# Variants of a nanobody against a gp18 domain-containing protein

The target is the cyanophage baseplate Pam3 plug gp18 domain-containing protein from Pseudomonadota.

Target sequence: MHLIPVDSAPYQEMTIAFKAHALRLTLRYNSLADYWALDVFDLKRERYTAQGQPLIVGTPILWRRPIDYCFILTDENGIGLDPVGGEDLGQRCLLYIADKAQITALV

Starting nanobody, numbered sequentially along the chain: EVQLVESGGGVVQPGRSLRLSCAASGFSISIGSASWVRQAPGKGLEWIGDIYSDGSTDYNPSLKSLVTISRDDSTNTLYLQMNSLRAEDTAIYYCAKIALEGGRFGVLWGKGTLVTVSS

A model of the two together, with the target as the first chain:
Amino acid sequence: MHLIPVDSAPYQEMTIAFKAHALRLTLRYNSLADYWALDVFDLKRERYTAQGQPLIVGTPILWRRPIDYCFILTDENGIGLDPVGGEDLGQRCLLYIADKAQITALV
Amino acid sequence: EVQLVESGGGVVQPGRSLRLSCAASGFSISIGSASWVRQAPGKGLEWIGDIYSDGSTDYNPSLKSLVTISRDDSTNTLYLQMNSLRAEDTAIYYCAKIALEGGRFGVLWGKGTLVTVSS
């Protein structure tokens, strides 16, 4: 899995490489609804894989899409609390991209 | 008990090499992918690389020429070889794995091992 270098800025855009993919990620904080949204643009296919996807902790993001990757968001305090404003994203909440086939059950 | 335990850290001189170990307990390190990640003092976490179940590897492009990840399935151990160490490589080094535990997706972290590159 790759740790994605997010921070707390309410608008962020970055390009990442993962496996054979080149992805432009856009993260936006919606202060009216208190949540983070993710857009995923596939640079090689020149189309969005997702737009406005909520960032939630503990459930794989984009798991049901016909792609070989997903995103995982963690709460480092261990409570499972989704990120809101302030310094949650990039501090308490960490974002990862992972190969769906490489995630395993432990015990 | 399911755990990851890093070892092999310490004080090393610049330009030297060091190999870190990550012992897995309670599961097979070869099933699924595993990662090395580091955190320098006062900095965020930095991904170093992954090793996949088939033994193939993928590295942070900025570190690719300096690091090698390997795995020994017979000892259930993950390795990080670091070469030409510099002061900026001073960090706590972690092994990590994304896993499903008790129906929840999360990251299993090791305890970390400190590497200090200093003359």

All structures and binding changes described here are computational predictions rather than experimental observations.

(1) With the starting nanobody as parent, p.Phe105Asn + p.Val107Tyr ranks far worse. In the parent's CDR3, Phe105 rests against target Pro60, Ile72 and Ile103 and forms a main-chain hydrogen bond with target Gly58, while Val107 meets target Tyr96. The variant cannot be placed reliably on the target. Tyrosine may be too large for the valine's space, but its effect cannot be separated from that of the asparagine.

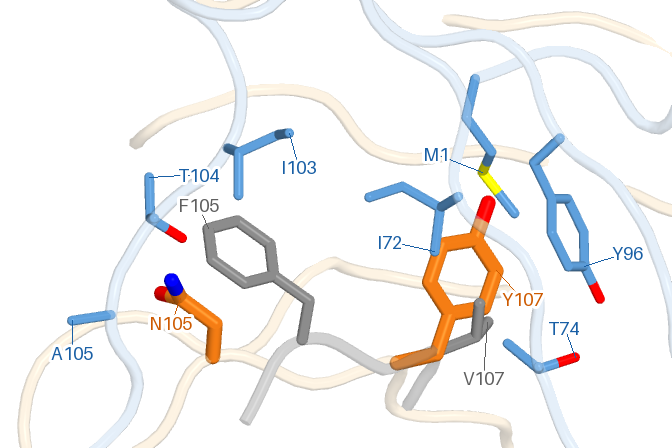
Mutations p.Phe105Asn + p.Val107Tyr are overlaid on the parent's pose near target Ile72, Tyr96 and Ile103, with old side chains gray, new ones orange and target residues blue. Throughout, dashed lines are the polar contacts of just the one model drawn; the text goes by what most predictions agree on, which may be fewer bonds.

(2) A large predicted loss follows p.Asp50Trp + p.Phe105His. Asp50, in CDR2, touches target Met1 and hydrogen-bonds to its backbone. Tryptophan replaces that compact acceptor with a bulky ring, while histidine brings polarity to the nonpolar patch around target Ile72. Either could be harmful, although the model offers no dependable pose to check.

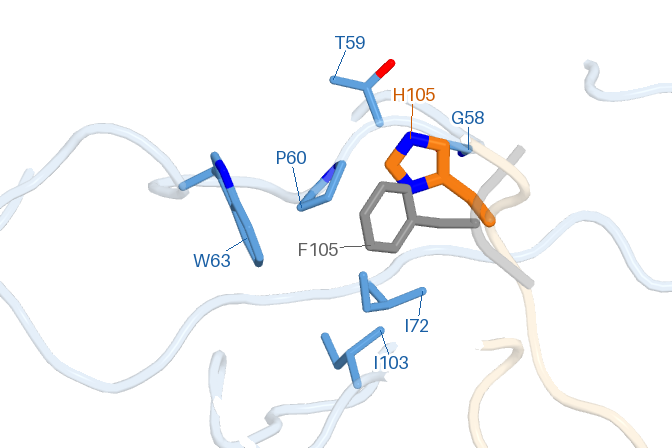
The p.Phe105His mutation is laid onto the parent's pose beside target Pro60, Ile72 and Ile103.

(3) The variant p.Ser33Phe + p.Ser53Pro scores below the parent. Both serines, one in CDR1 and one in CDR2, hydrogen-bond to target Gln102. The mutations remove both hydroxyls, and proline also lacks a backbone amide hydrogen. Disruption of this polar site is plausible, but the variant's binding geometry is uncertain.

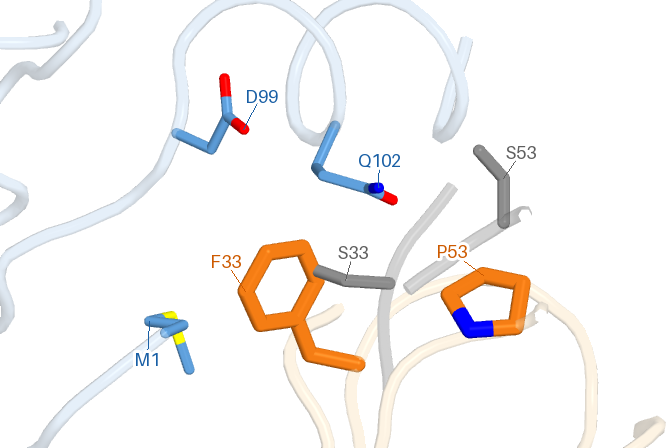
Mutations p.Ser33Phe + p.Ser53Pro appear with target Met1, Asp99 and Gln102.

(4) The pair p.Val107Tyr + p.Leu108Asp is expected to reduce affinity sharply. Binder Val107 and Leu108 lie against target Tyr96 and Leu106, respectively, and a carboxylate is a poor partner for a leucine side chain. No trustworthy pose emerges. Tyr107 is shared with variant 1, which makes it suspect without isolating its effect.

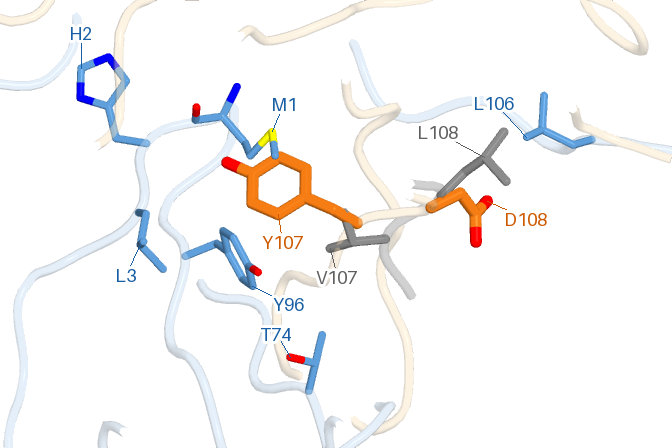
Mutations p.Val107Tyr + p.Leu108Asp are superimposed on the parent's pose near target Tyr96 and Leu106.

(5) With p.Ile98Met + p.Ala99Arg, the modelled interface improves. Met98 keeps the isoleucine's contacts with target Met1, Ile72 and Ile103 and also reaches Leu106, perhaps because its chain is longer and more flexible. Arg99 only grazes target Leu106, against which the alanine packed. Binder Leu100 gains contact with that leucine as Phe27 loses it, and Arg104 meets target Gly58 and Gly80, although main-chain bonds to target Gln102 and Thr104 are lost. This variant becomes the parent.

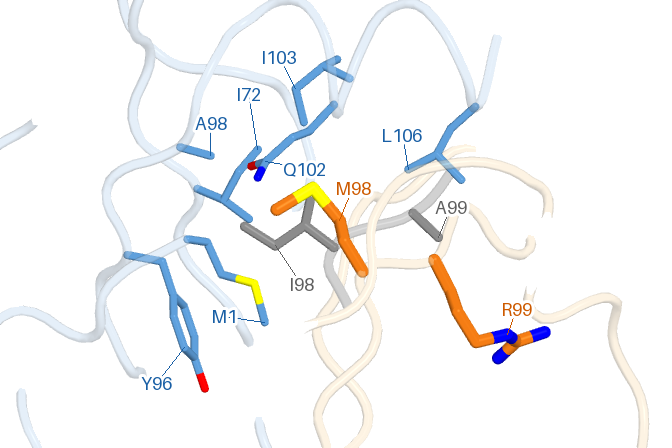
Mutations p.Ile98Met + p.Ala99Arg are shown among target Met1, Ile72, Ile103 and Leu106.

(6) The combination p.Ser53Gln + p.Gly106Ser gives a predicted gain. In this parent, Ser53 merely brushes target Ala105, whereas Gln53 makes a backbone hydrogen bond with target Gln102. Binder position 106 stays at the edge of target Thr74, and framework Trp109 loses its packing against target Tyr96. The added bond may contribute, though neither mutation is tested alone. Both are carried forward.

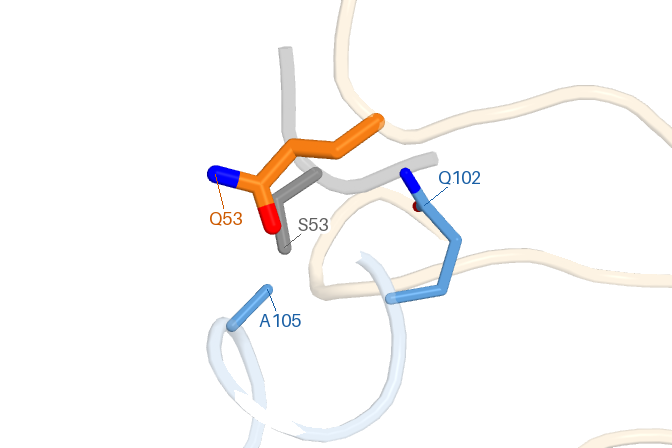
The p.Ser53Gln mutation is drawn with target Gln102 and Ala105.

(7) Against the new parent, p.Ala96Trp + p.Arg99Phe ranks far worse. Binder Ala96 and Arg99 make only glancing contact with target Met1 and Leu106, respectively. Light contact need not mean spare room, and a tryptophan at the base of CDR3 could crowd the nanobody itself. Without a reliable pose, this remains conjecture.

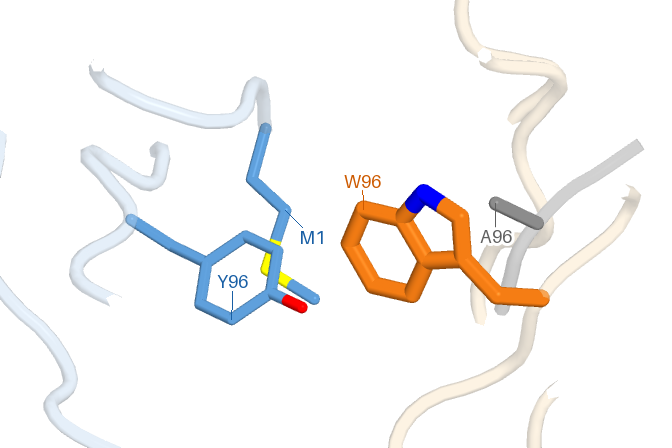
The p.Ala96Trp mutation is seen beside target Met1 and Tyr96.

(8) The modelled interface deteriorates with p.Ala96Val + p.Leu100Lys + p.Gly103Asp. Val96 packs more fully against target Met1, but Lys100 loses the leucine's contact with target Val107 while retaining Leu106, and Asp103 finds no steady partner. Binder Tyr52 gains a hydrogen bond and Asp58 a salt bridge, both to target Lys19. These gains apparently fail to offset the losses, which include hydrogen bonds from Ser35 to target Met1 and from Gln53 to target Gln102.

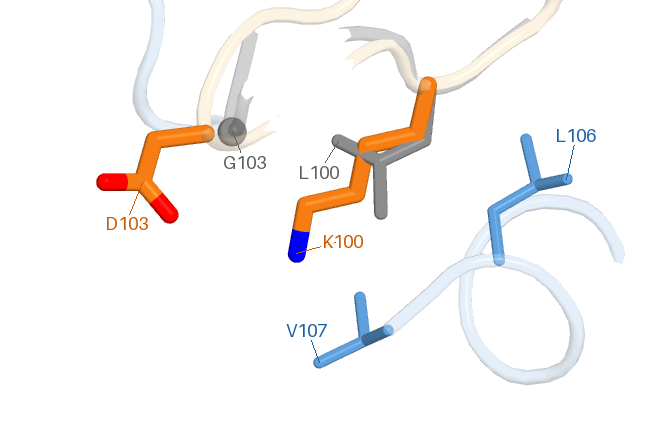
Mutations p.Leu100Lys + p.Gly103Asp appear with target Leu106 and Val107.

(9) The variant p.Ile29Phe + p.Gln53Ser + p.Met98Phe scores far below the parent. Binder Ile29 has no stable target contact, Gln53 bonds to target Gln102, and Met98 lies among target Ile72, Ile103 and Leu106. A rigid ring may fit that space less readily than methionine, but the variant's placement is too uncertain to tell.

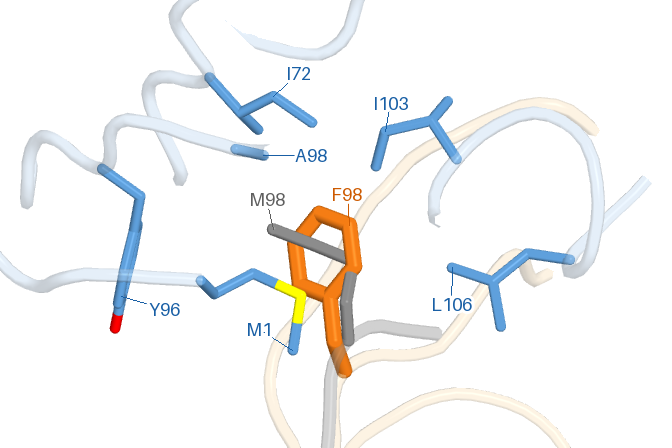
The p.Met98Phe mutation is shown with target Ile72, Ile103 and Leu106.

(10) For p.Gln53Val + p.Ser106Leu, the predicted loss is large. Val53 keeps the backbone bond to target Gln102 and adds packing there, while the new leucine, like the serine, only skims target Thr74. Binder Ser33 loses a backbone bond to Gln102, yet framework Leu45 and Trp109 gain packing against target Leu3 and Tyr96. These contacts do not explain the size of the loss.

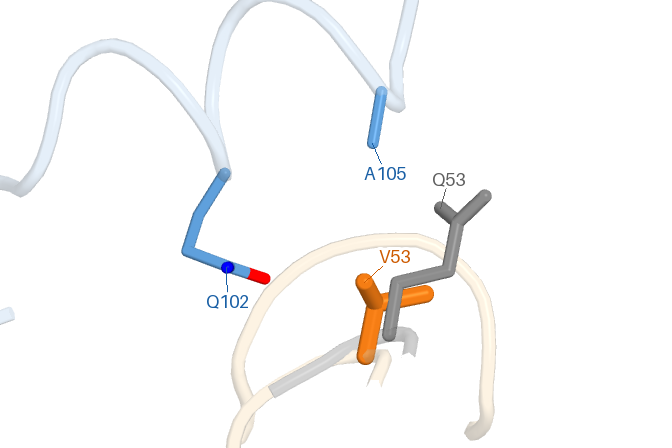
The p.Gln53Val mutation is drawn beside target Gln102 and Ala105.

(11) Together, p.Ser35Asn + p.Tyr52Arg + p.Arg104Asn are expected to reduce affinity greatly. Asn35 touches target Met1 without the serine's hydrogen bond, Arg52 stays against target Gln102, and Asn104 keeps target Gly58 but no longer reaches Gly80. Binder Trp109 also loses its hydrogen bond to target Tyr96. New bonds from Trp47 and Asp58 to target Met1 and His2 seem insufficient to compensate.

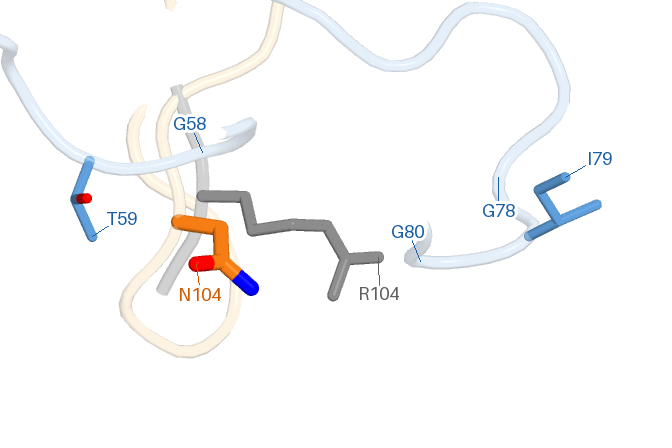
The p.Arg104Asn mutation appears near target Gly58 and Gly80.

(12) The set p.Gly32Thr + p.Ser35Arg + p.Tyr52Trp ranks far worse than the parent. Binder Gly32 lightly touches target Gln102, Ala105 and Leu106, Ser35 bonds to the backbone of target Met1, and Tyr52 leans on target Gln102. Every replacement is larger, so crowding is a reasonable inference, though the model settles on no convincing complex.

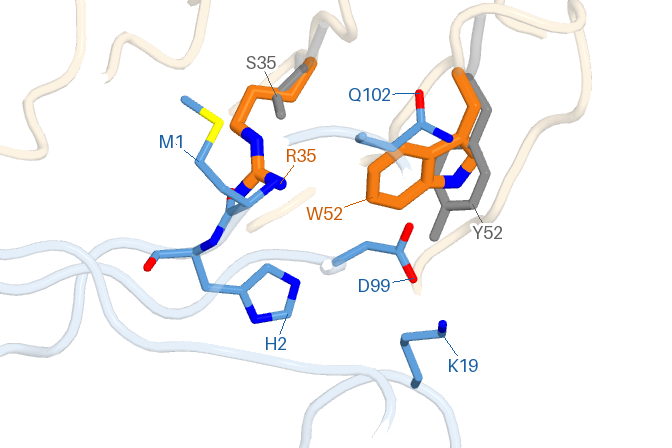
Mutations p.Ser35Arg + p.Tyr52Trp are overlaid on the parent's pose near target Met1, Lys19 and Gln102.

(13) With p.Ser33Thr + p.Gly103Leu + p.Arg104His, the modelled interface deteriorates markedly. Thr33 still touches target Gln102 but lacks the serine's backbone bond. Leu103 remains marginal to target Gly58, and His104 exchanges target Gly58 and Gly80 for Asp75. Hydrogen bonds from binder Ser35 and Trp109 also disappear, as does Ile31's packing against target Leu106, suggesting a loosening across the interface.

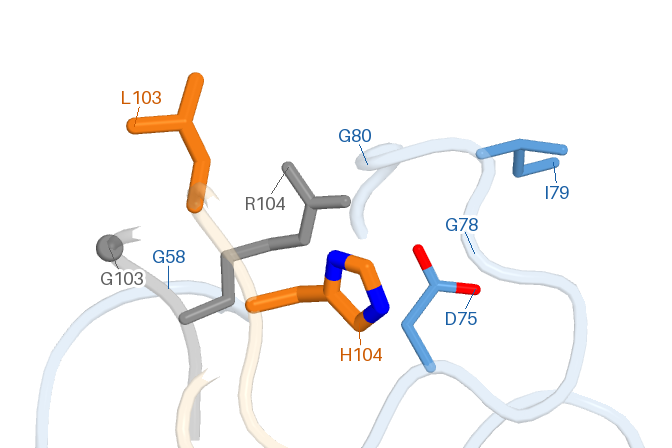
Mutations p.Gly103Leu + p.Arg104His are shown with target Gly58, Asp75 and Gly80.

(14) A large predicted loss accompanies p.Gln53Ser + p.Met98Phe. Ser53 keeps the backbone bond to target Gln102 and adds a side-chain bond. Phe98 contacts target Met1, Ile72 and Ile103 but gives up Leu106. Binder Ile31 also leaves that leucine, and Trp109 loses its bond to target Tyr96. The pair thus fares badly even without the Phe29 of variant 9. Since serine bonds well here, the ring is the likelier cause, though it is not tested alone.

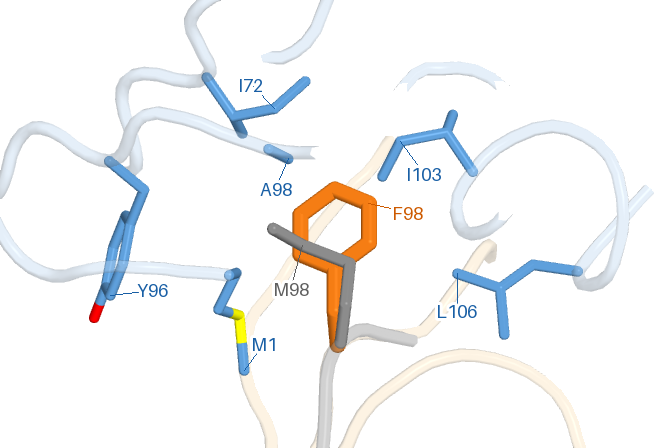
The p.Met98Phe mutation is seen among target Met1, Ile72, Ile103 and Leu106.

(15) The combination p.Ser35Ile + p.Met98Gly + p.Phe105Ser is expected to enhance affinity. Ile35 trades a hydrogen bond for nonpolar packing against target Met1, and Gly98 retains only faint contacts. Ser105 gives up target Ile103 and Leu106, keeps Pro60 and Ile72, and gains a main-chain bond with Gly58. The pose shifts: binder Phe27 meets target Leu106, Leu45 meets target Leu3, and Ser33 regains its main-chain pairing with target Gln102, while Ile31, Leu100 and Arg104 shed some packing. Smaller CDR3 side chains may let the backbones settle together more favorably. All three mutations are kept.

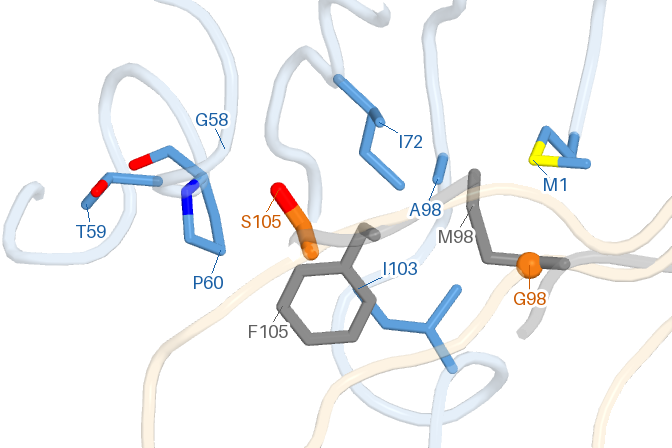
Mutations p.Met98Gly + p.Phe105Ser are drawn with target Gly58, Pro60, Ile72 and Ile103.

(16) The variant p.Lys97Leu + p.Arg99Ser + p.Leu108Ile scores far below this parent. Binder Lys97, Arg99 and Leu108 all press against target Leu106, the basic residues presumably through their long aliphatic stems. Shortening or reshaping them together may dismantle that enclosure, although no reliable pose is available to show it.

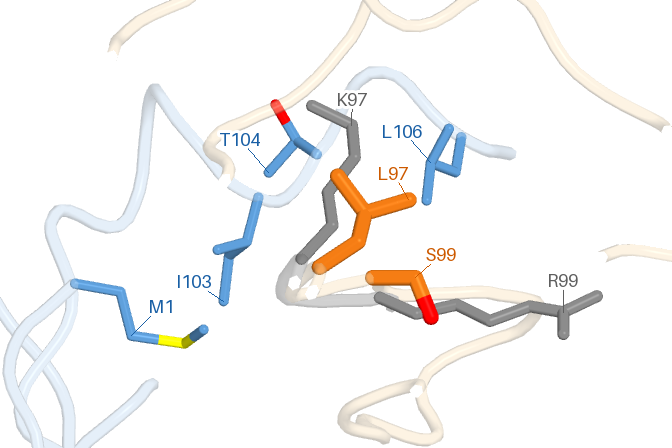
Mutations p.Lys97Leu + p.Arg99Ser appear with target Ile103, Thr104 and Leu106.

The best design overall is variant 15, which ranks far better than the start and has a confidently predicted interface. Relative to the start, it carries p.Ser35Ile + p.Ser53Gln + p.Ile98Gly + p.Ala99Arg + p.Phe105Ser + p.Gly106Ser.

Final sequence: EVQLVESGGGVVQPGRSLRLSCAASGFSISIGSAIWVRQAPGKGLEWIGDIYQDGSTDYNPSLKSLVTISRDDSTNTLYLQMNSLRAEDTAIYYCAKGRLEGGRSSVLWGKGTLVTVSS

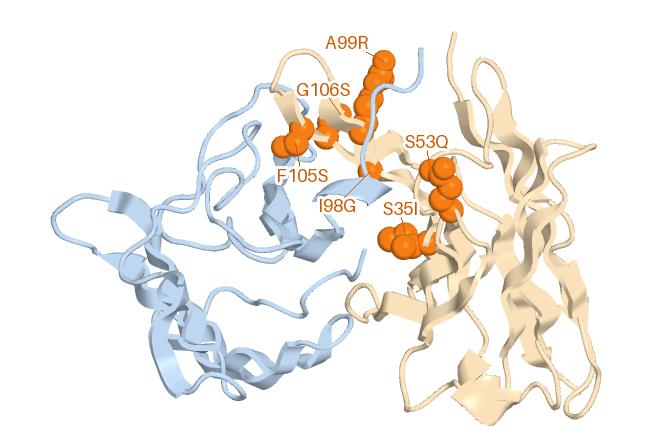
The final complex shows the target in pale blue and the nanobody in pale orange, with side chains that differ from the start as orange spheres.

The predictions favor a binder that holds both ends of the target chain. Near the C-terminus, target Leu106 suits nonpolar or long side chains, supplied by binder Val2, Phe27, Lys97, Arg99 and Leu108. At the N-terminus, target Met1 takes packing from Ile35 and Val107 and hydrogen bonds to its backbone from Trp47 and Asp50. Binder Val107 and the aromatic Trp109 also cover target Tyr96. Backbone hydrogen bonds carry much of the rest, joining binder Ser33 and Gln53 to target Gln102, Leu100 to target Thr104 and Ala105, and Ser105 to target Gly58. Small residues at binder positions 98 and 105 are favored as a set with Ile35.

The predictions disfavor variants that introduce large aromatic residues at binder positions 33, 50, 96, 98 or 107, put asparagine or arginine at 35, or place shorter or acidic side chains around target Leu106. Each of these cautions rests on mutations made in combination.